Changing the residues of a minibinder against a TrmB family transcriptional regulator

The target is a TrmB family transcriptional regulator from Halobacteria, and the sequence used may be one domain of it.

Target sequence: MTVLGELGLSSYEEKVYRTLLVTGSVTAAELSDTSGVPKGRIYDVVNGLEARNLIWRQSSDPNRYAAVQPESVVD

Starting minibinder, 72 residues: SEEKEIIRRLIRIAMKFFRGPARELLKQLKKAKNKKIRKIIEKLFDAIMDAYLDIISELIRKLREIEKEENN

Predicted complex (target, then binder):
């Protein structure tokens, strides 16, 4: 069981969060391409992660997403 | 405190040690066409990031404990 699986994340949610931790801010299309999560699933996945406060959305055209960094909670 | 500074430095070391290679693996994944090679790259990326998250979670937990003790 992974650390993220212990938090209740799906396999796709784990892939996206791990990817975002190392890519920085990217669009959903870029995230789908890089993480391997299908385009038909990417928005459901990012919505789930955002609801858990693991990522945040930057309003732009198109929207960009960034991971909440684990180490940022120490400040 | 000296302990908090050590823990913060360990977090920075872990970030440097794990994230660079993980990003490189994502670049290699984009280039790889062979299904078996791709699976190996994915496995390595997942293992590296899972280890990173395990270590970071433990370090943050310890930092929180020290901060709690210092506040009372």
């Amino acid at each position: 069981m992974t650390v993220l699986g212990e938090l209740g994340l799906s396999s796709y949610e784990e892939k996206v969060y791990r990817t975002l931790l190392v890519t920085g801010s990217v669009t959903a299309a870029e995230l789908s391409d890089t993480s391997g999560v299908p385009k038909g699933r990417i928005y459901d996945v990012v919505n789930g992660l955002e609801a858990r406060n693991l990522i945040w959305r930057q309003s732009s055209d198109p929207n960009r997403y960034a991971a909440v960094q684990p180490e940022s909670v120490v400040d | 405190s000296e302990e908090k500074e050590i823990i913060r430095r360990l977090i920075r070391i872990a970030m440097k040690f794990f994230r660079g290679p993980a990003r490189e693996l994502l670049k290699q994944l984009k280039k790889a066409k062979n299904k078996k090679i791709r699976k190996i790259i994915e496995k390595l990326f997942d293992a590296i990031m899972d280890a990173y998250l395990d270590i970071i979670s433990e370090l943050i937990r310890k930092l929180r404990e020290i901060e709690k003790e210092e506040n009372n």

The structures here are computed, and so are the rankings, which reflect how good each interface looks in a predicted structure; nothing has been measured.

1. The first candidate carries R23Y + D46Y + M49L. In the starting design, R23 on the binder's first helix packs against the target's V22 and hydrogen-bonds to its backbone. D46 and M49 sit on the second helix: D46 forms a salt bridge with the target's R18, and M49 lies against R18, L21 and V22. This candidate ranks far worse than the start, which remains the best design so far. The model no longer places the binder with confidence, so no new contacts can be read. One likely factor is the loss of the negative charge that D46 offers R18, but the three mutations came together and the blame can't be divided.

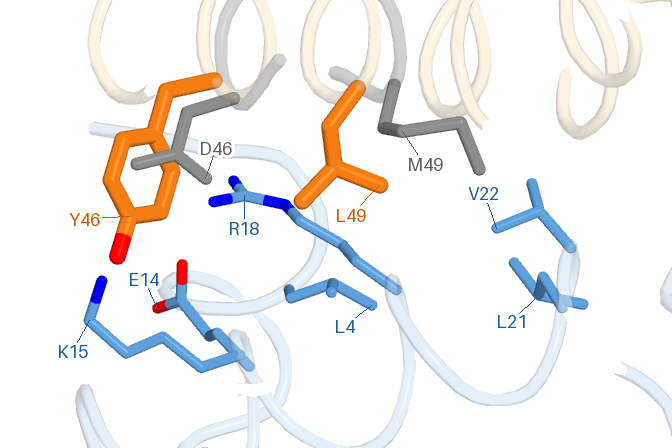
M49L and D46Y laid onto the earlier design's pose, with the old side chains gray, the new ones orange and the target's L4, E14, K15, R18, L21 and V22 blue. The close-ups each come from a single predicted structure, whose polar contacts are dashed; the text counts only contacts that most of the models share.

2. The next candidate combines M49F + I60L + E67W, all on the binder's second helix. M49 covers the target's R18, L21 and V22, I60 rests on P70, V73 and V74, and E67 has no steady contact with the target. Together the mutations are predicted to be strongly damaging, and the start is kept. Again there is no trustworthy pose to compare. Phenylalanine is bulkier than methionine and may not fit the same space, though nothing here separates its effect from those of the other two.

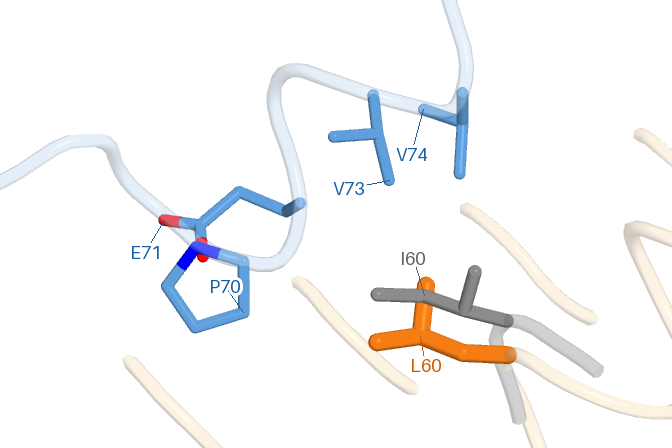
I60L laid onto the earlier design's pose, near the target's P70, E71, V73 and V74.

3. Here D46Y is made alone. The aspartate packs on the target's R18 and pairs with its positive charge. The candidate ranks far worse, and the start stays in place. The predicted complex loses its definition, so the tyrosine's own contacts are unknown. The probable reason is charge: tyrosine is neutral and can't replace the salt bridge. Since this mutation is enough to spoil the prediction by itself, the first candidate says little about R23Y or M49L.

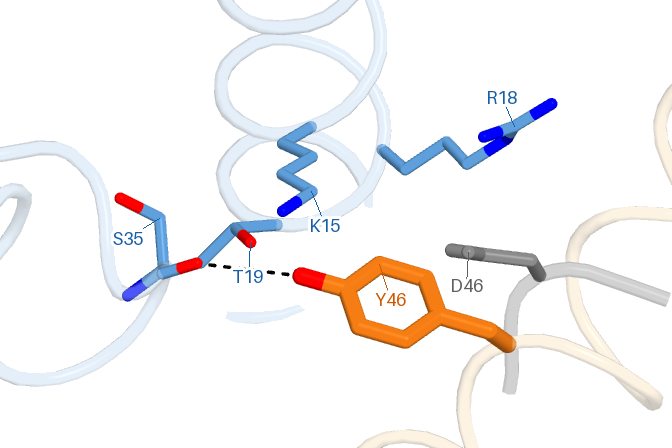
D46Y, with the target's K15, R18, T19 and S35.

4. This candidate has K30I + D46N + L53I. K30, near the end of the binder's first helix, only grazes the target's T34; D46 holds R18 by charge; L53, on the second helix, packs on L4. The result ranks worse than the best design so far, though not by the wide margin of the earlier candidates, and it is set aside. The pose survives. I30 now packs on T34, I53 reaches V3, L4, Y17 and L21, and N46 still touches R18 and hydrogen-bonds to it. More greasy contact therefore doesn't rescue the ranking. A plausible cost is the salt bridge, because asparagine has no charge, but the other two mutations could also contribute.

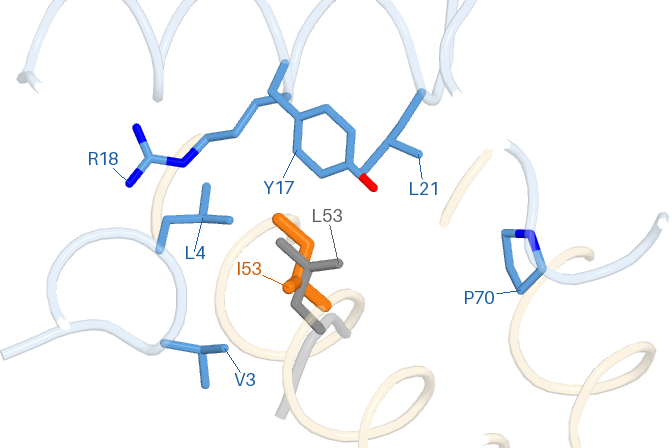
L53I, with the target's V3, L4, Y17, R18, L21 and P70.

5. Next come I11Y + L29F + F45H. On the first helix, I11 packs on the target's E71 and L29 only just reaches T34; on the second, F45 lies against R18 and V22. The trio is predicted to be highly damaging, and the start carries on. No reliable interface remains to inspect. Histidine is more polar than phenylalanine and probably suits the greasy V22 less well, but that is only one of three possible causes.

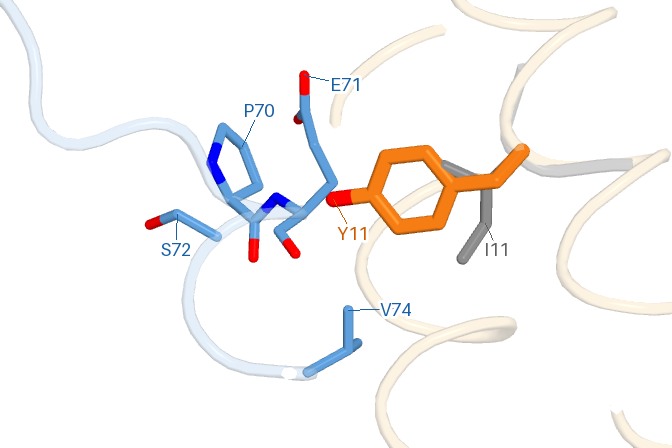
I11Y laid onto the earlier design's pose, near the target's P70, E71, S72 and V74.

6. D46Y returns, now paired with M49W. The aspartate's partner is the target's R18, and the methionine beside it covers R18, L21 and V22. This pair ranks far worse, so the best design so far is unchanged. The model can't settle on a binding pose. D46Y had the same effect alone, most likely through the lost charge, so the candidate can't show whether tryptophan would be acceptable at position 49.

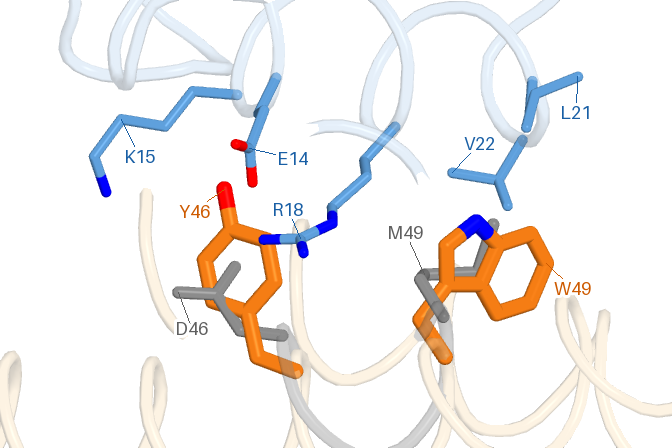
D46Y and M49W laid onto the earlier design's pose, with the target's E14, K15, R18, L21 and V22.

7. The mutations here are D50N + L53K. D50 is a second aspartate on the binder's second helix, touching the target's T2 and forming a salt bridge with R18; L53, further along, packs on L4. The candidate falls far below the start, which is retained. Its contacts can't be read with any confidence. Both changes make the binder's charge less negative close to the target's positive R18, which is a likely problem, though their separate shares are unknown.

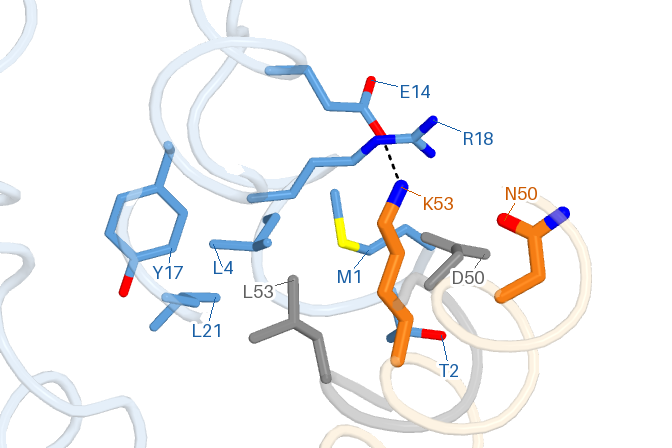
D50N and L53K, with the target's M1, T2, L4, E14, Y17, R18 and L21.

8. This candidate changes L29F + I37E + S57D. L29 scarcely meets the target's T34, I37 at the beginning of the second helix has no steady contact, and S57 on that helix only brushes V3. The combination ranks better and becomes the best design so far. F29 now packs on G36, while D57 packs on T2 and V3 and its side chain hydrogen-bonds to the backbone of V3. E37 still makes no steady contact. Elsewhere the binder's A22 packs on V22, E42 pairs with K15, and the backbone of D46 hydrogen-bonds to R18, while D50 no longer packs on T2. The larger ring at 29 and the polar group at 57 probably help by adding contacts, but the three mutations aren't separated.

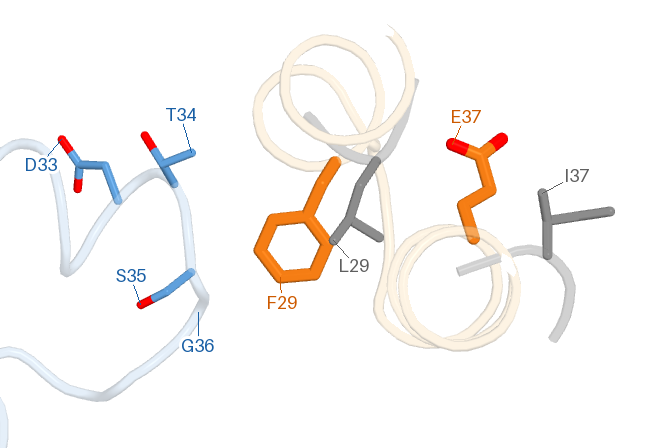
L29F and I37E, with the target's D33, T34, S35 and G36.

9. Building on that design, the next candidate has L26M + D54F. L26 faces the target's V22 and T34 from the binder's first helix, and D54, on the second, makes slight contact with T2. The pair is predicted to be severely damaging, and the best design so far stays. The pose is lost. An aromatic ring is much larger than aspartate and may crowd the edge near T2, but L26M could equally be at fault.

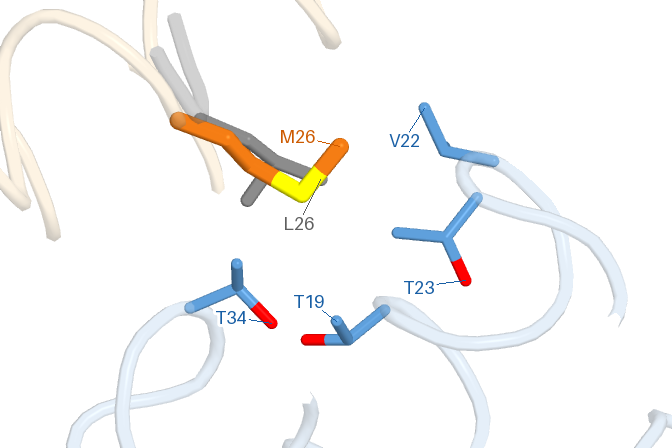
L26M, with the target's T19, V22, T23 and T34.

10. L26N + D46M + L53M are tried together. L26 packs on the target's V22 and T34; D46 has both its salt bridge with R18 and its backbone hydrogen bond to the same residue; L53 lightly touches L4, R18, L21 and P70. This version ranks far worse and isn't carried forward. No dependable contacts remain. Methionine at 46 removes the charge facing R18, as tyrosine did, and that is the best-supported explanation, though L26N and L53M may add to the harm.

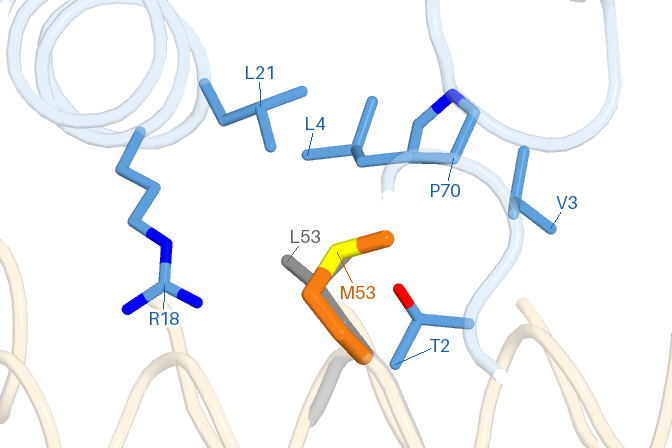
L53M laid onto the earlier design's pose, with the target's T2, V3, L4, R18, L21 and P70.

11. A single mutation follows, E42S. E42 sits early in the binder's second helix and forms a salt bridge with the target's K15. The candidate ranks better, and serine is kept in the new best design so far. S42 still reaches K15, now through a hydrogen bond. Exchanging a charged pair for a neutral hydrogen bond would not obviously be an improvement, and the contacts don't explain why it is one here.

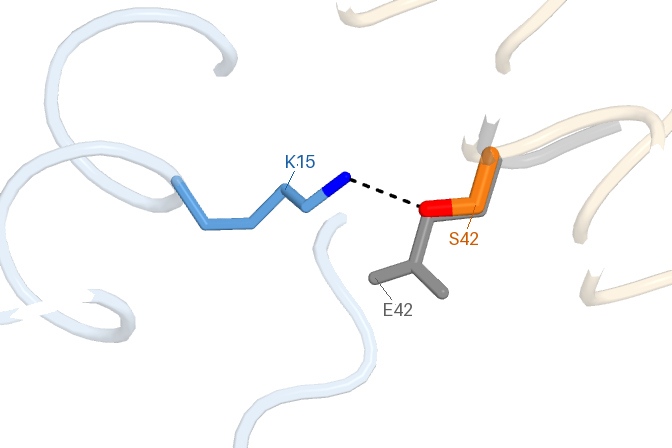
E42S, with the target's K15.

12. D50R puts a positive side chain where an aspartate forms a salt bridge with the target's R18. It ranks far worse, and the best design so far is unaltered. The predicted arrangement of the two proteins is no longer reliable. Repulsion between like charges is the natural inference: R50 would face R18 with the same sign.

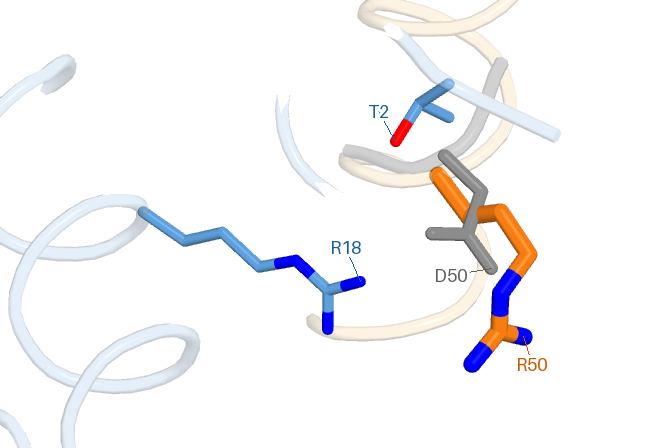
D50R, with the target's T2 and R18.

13. R19V + R64L removes two arginines. R19, on the binder's first helix, lies lightly against the target's L21 and V22; R64, near the end of the second, packs on V74. The pair is predicted to be badly damaging and is dropped. This time the pose holds: V19 packs on V22 and L64 on V74, so greasy contact is preserved at both places. However, R23 no longer packs on V22, and the binder's E67 now lies near the target's D75. Those two negative charges would tend to repel, which may be part of the cost.

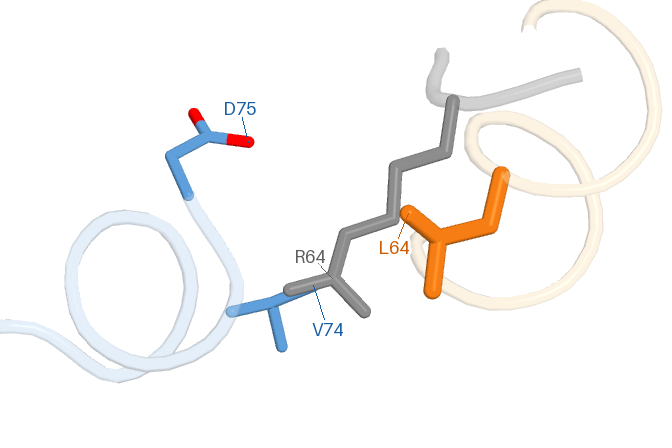
R64L, with the target's V74 and D75.

14. D54A is tested by itself. In the best design so far, D54 is only in passing contact with the target's M1 and T2. The mutation is tolerated: the candidate ranks about level, and the aspartate is kept. A54 has no steady contact with the target. Little was touching here, so little seems to be lost when the side chain is cut back.

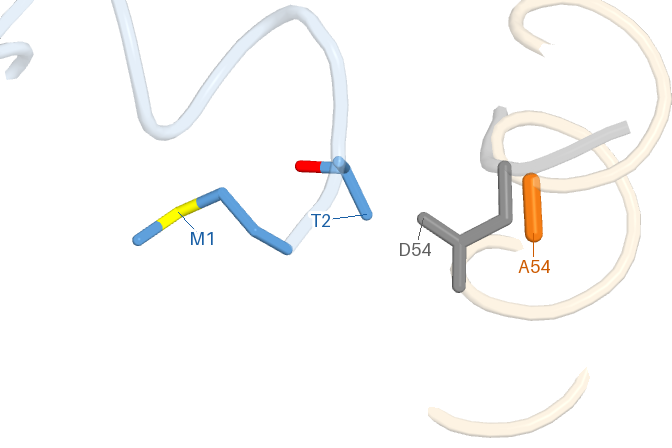
D54A, with the target's M1 and T2.

15. L26F enlarges a first-helix side chain that packs on the target's T19, V22 and T34. It ranks far worse, leaving the best design so far in place. The model offers no pose worth interpreting. The phenylalanine ring is probably too large for the space that leucine occupies.

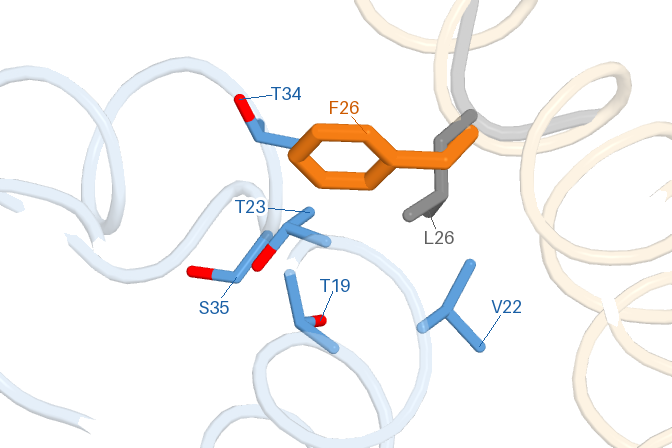
L26F laid onto the earlier design's pose, with the target's T19, V22, T23, T34 and S35.

16. D46Y + D54M are combined. D46 now forms salt bridges with both K15 and R18 of the target, besides its backbone hydrogen bond to R18, while D54 just touches M1 and T2. The candidate is predicted to be heavily damaged, and neither mutation is retained. The interface can't be traced. The lost negative charge at 46 is again the likely cause, since D46Y was harmful alone; D54M remains unjudged.

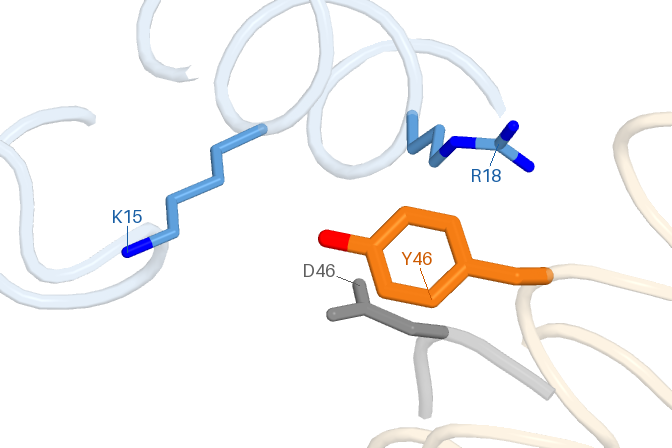
D46Y, with the target's K15 and R18.

17. R19V now appears without R64L. R19 makes light contact with the target's L21 and V22. The candidate ranks worse, but less severely than the double mutant, and the arginine stays. V19 packs on V22, so the loss isn't one of greasy contact. Valine can't hydrogen-bond through its side chain as arginine can, which may matter. The larger drop seen with R64L suggests that mutation brings a cost of its own in this setting.

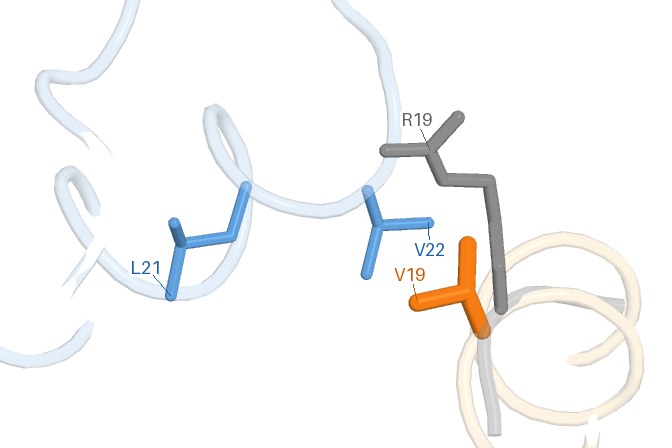
R19V, with the target's L21 and V22.

18. F29W replaces one aromatic side chain with a larger one. F29, on the first helix, packs on the target's T34, S35 and G36. The mutation is predicted to be very damaging, and phenylalanine is kept. The pose is still readable: W29 packs on D33, T34 and G36. There are gains elsewhere, with R8 pairing with D75, R19 packing on V22 and L53 on R18. Against them, K30 leaves T34, S42 loses its hydrogen bond to K15, and D46 loses its salt bridge with K15. The extra bulk of tryptophan may have shifted the binder enough to disturb these contacts.

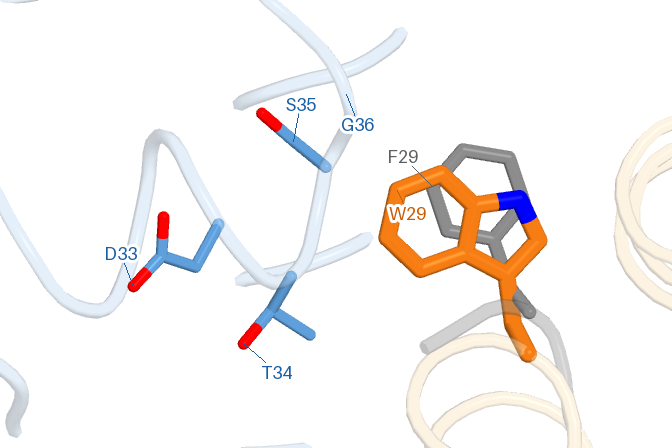
F29W, with the target's D33, T34, S35 and G36.

19. The last candidate has R23Q + I56V. R23, on the first helix, packs on the target's V22 and hydrogen-bonds to its backbone; I56, on the second, packs on P70. Together they rank better and give a new best design so far. Q23 keeps both of the arginine's contacts, and V56 still packs on P70. In addition, L53 now packs on R18 and I60 on P70. Glutamine evidently can do the arginine's job at V22 without a charge, but the contacts don't show which mutation brings the improvement.

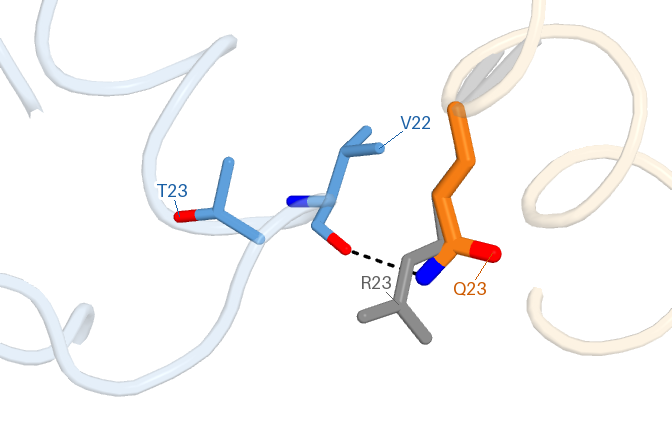
R23Q, with the target's V22 and T23.

This last candidate is the best design overall. It differs from the start by R23Q, L29F, I37E, E42S, I56V and S57D, and it ranks far better.

Final design: SEEKEIIRRLIRIAMKFFRGPAQELLKQFKKAKNKKERKIISKLFDAIMDAYLDIVDELIRKLREIEKEENN

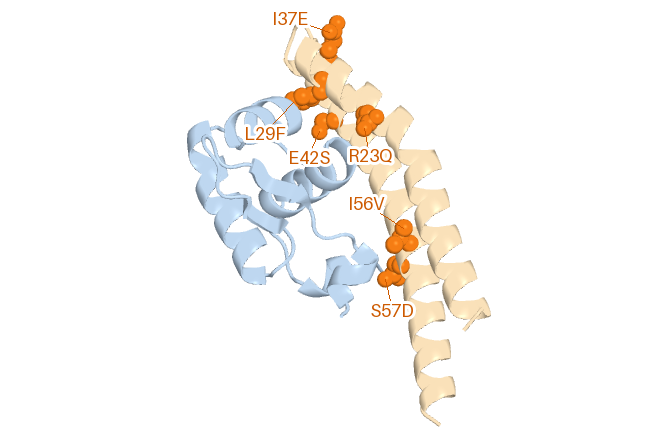
The whole final complex, with the target pale blue, the binder pale orange and the side chains that differ from the start shown as orange spheres.

What the predictions favor against this target is, first, negative charge facing its K15 and R18. The binder's D46 and D50 supply it. D46Y and D50R are each strongly damaging alone, and no replacement tried at either position ranks well in any combination. At position 42, near K15, a small polar serine is preferred to glutamate, so more negative charge isn't always better.

The second need is a close greasy fit around the target's L21, V22 and T34. L26 suits it and phenylalanine doesn't; methionine and asparagine fared badly there too, but only alongside other mutations. M49 and F45 also cover this area, and their replacements were never tested alone, so keeping them is the cautious choice. Position 29 accepts phenylalanine, which arrived in a successful trio, but not tryptophan.

Third, the target's exposed backbone welcomes polar side chains. R19 hydrogen-bonds to L21 in the final design, and valine there ranks worse. Q23 does the same at V22, and D57 at V3, though both came in with other mutations. At the far end, P70 and V74 are met by modest greasy side chains, V56 and I60. Position 54 matters little, at least when trimmed to alanine.

The things to avoid are positive charge facing R18, loss of the aspartate at 46, and oversized rings at positions 26 and 29. Extra greasy contact alone is a poor guide, since several candidates gained it and still ranked worse.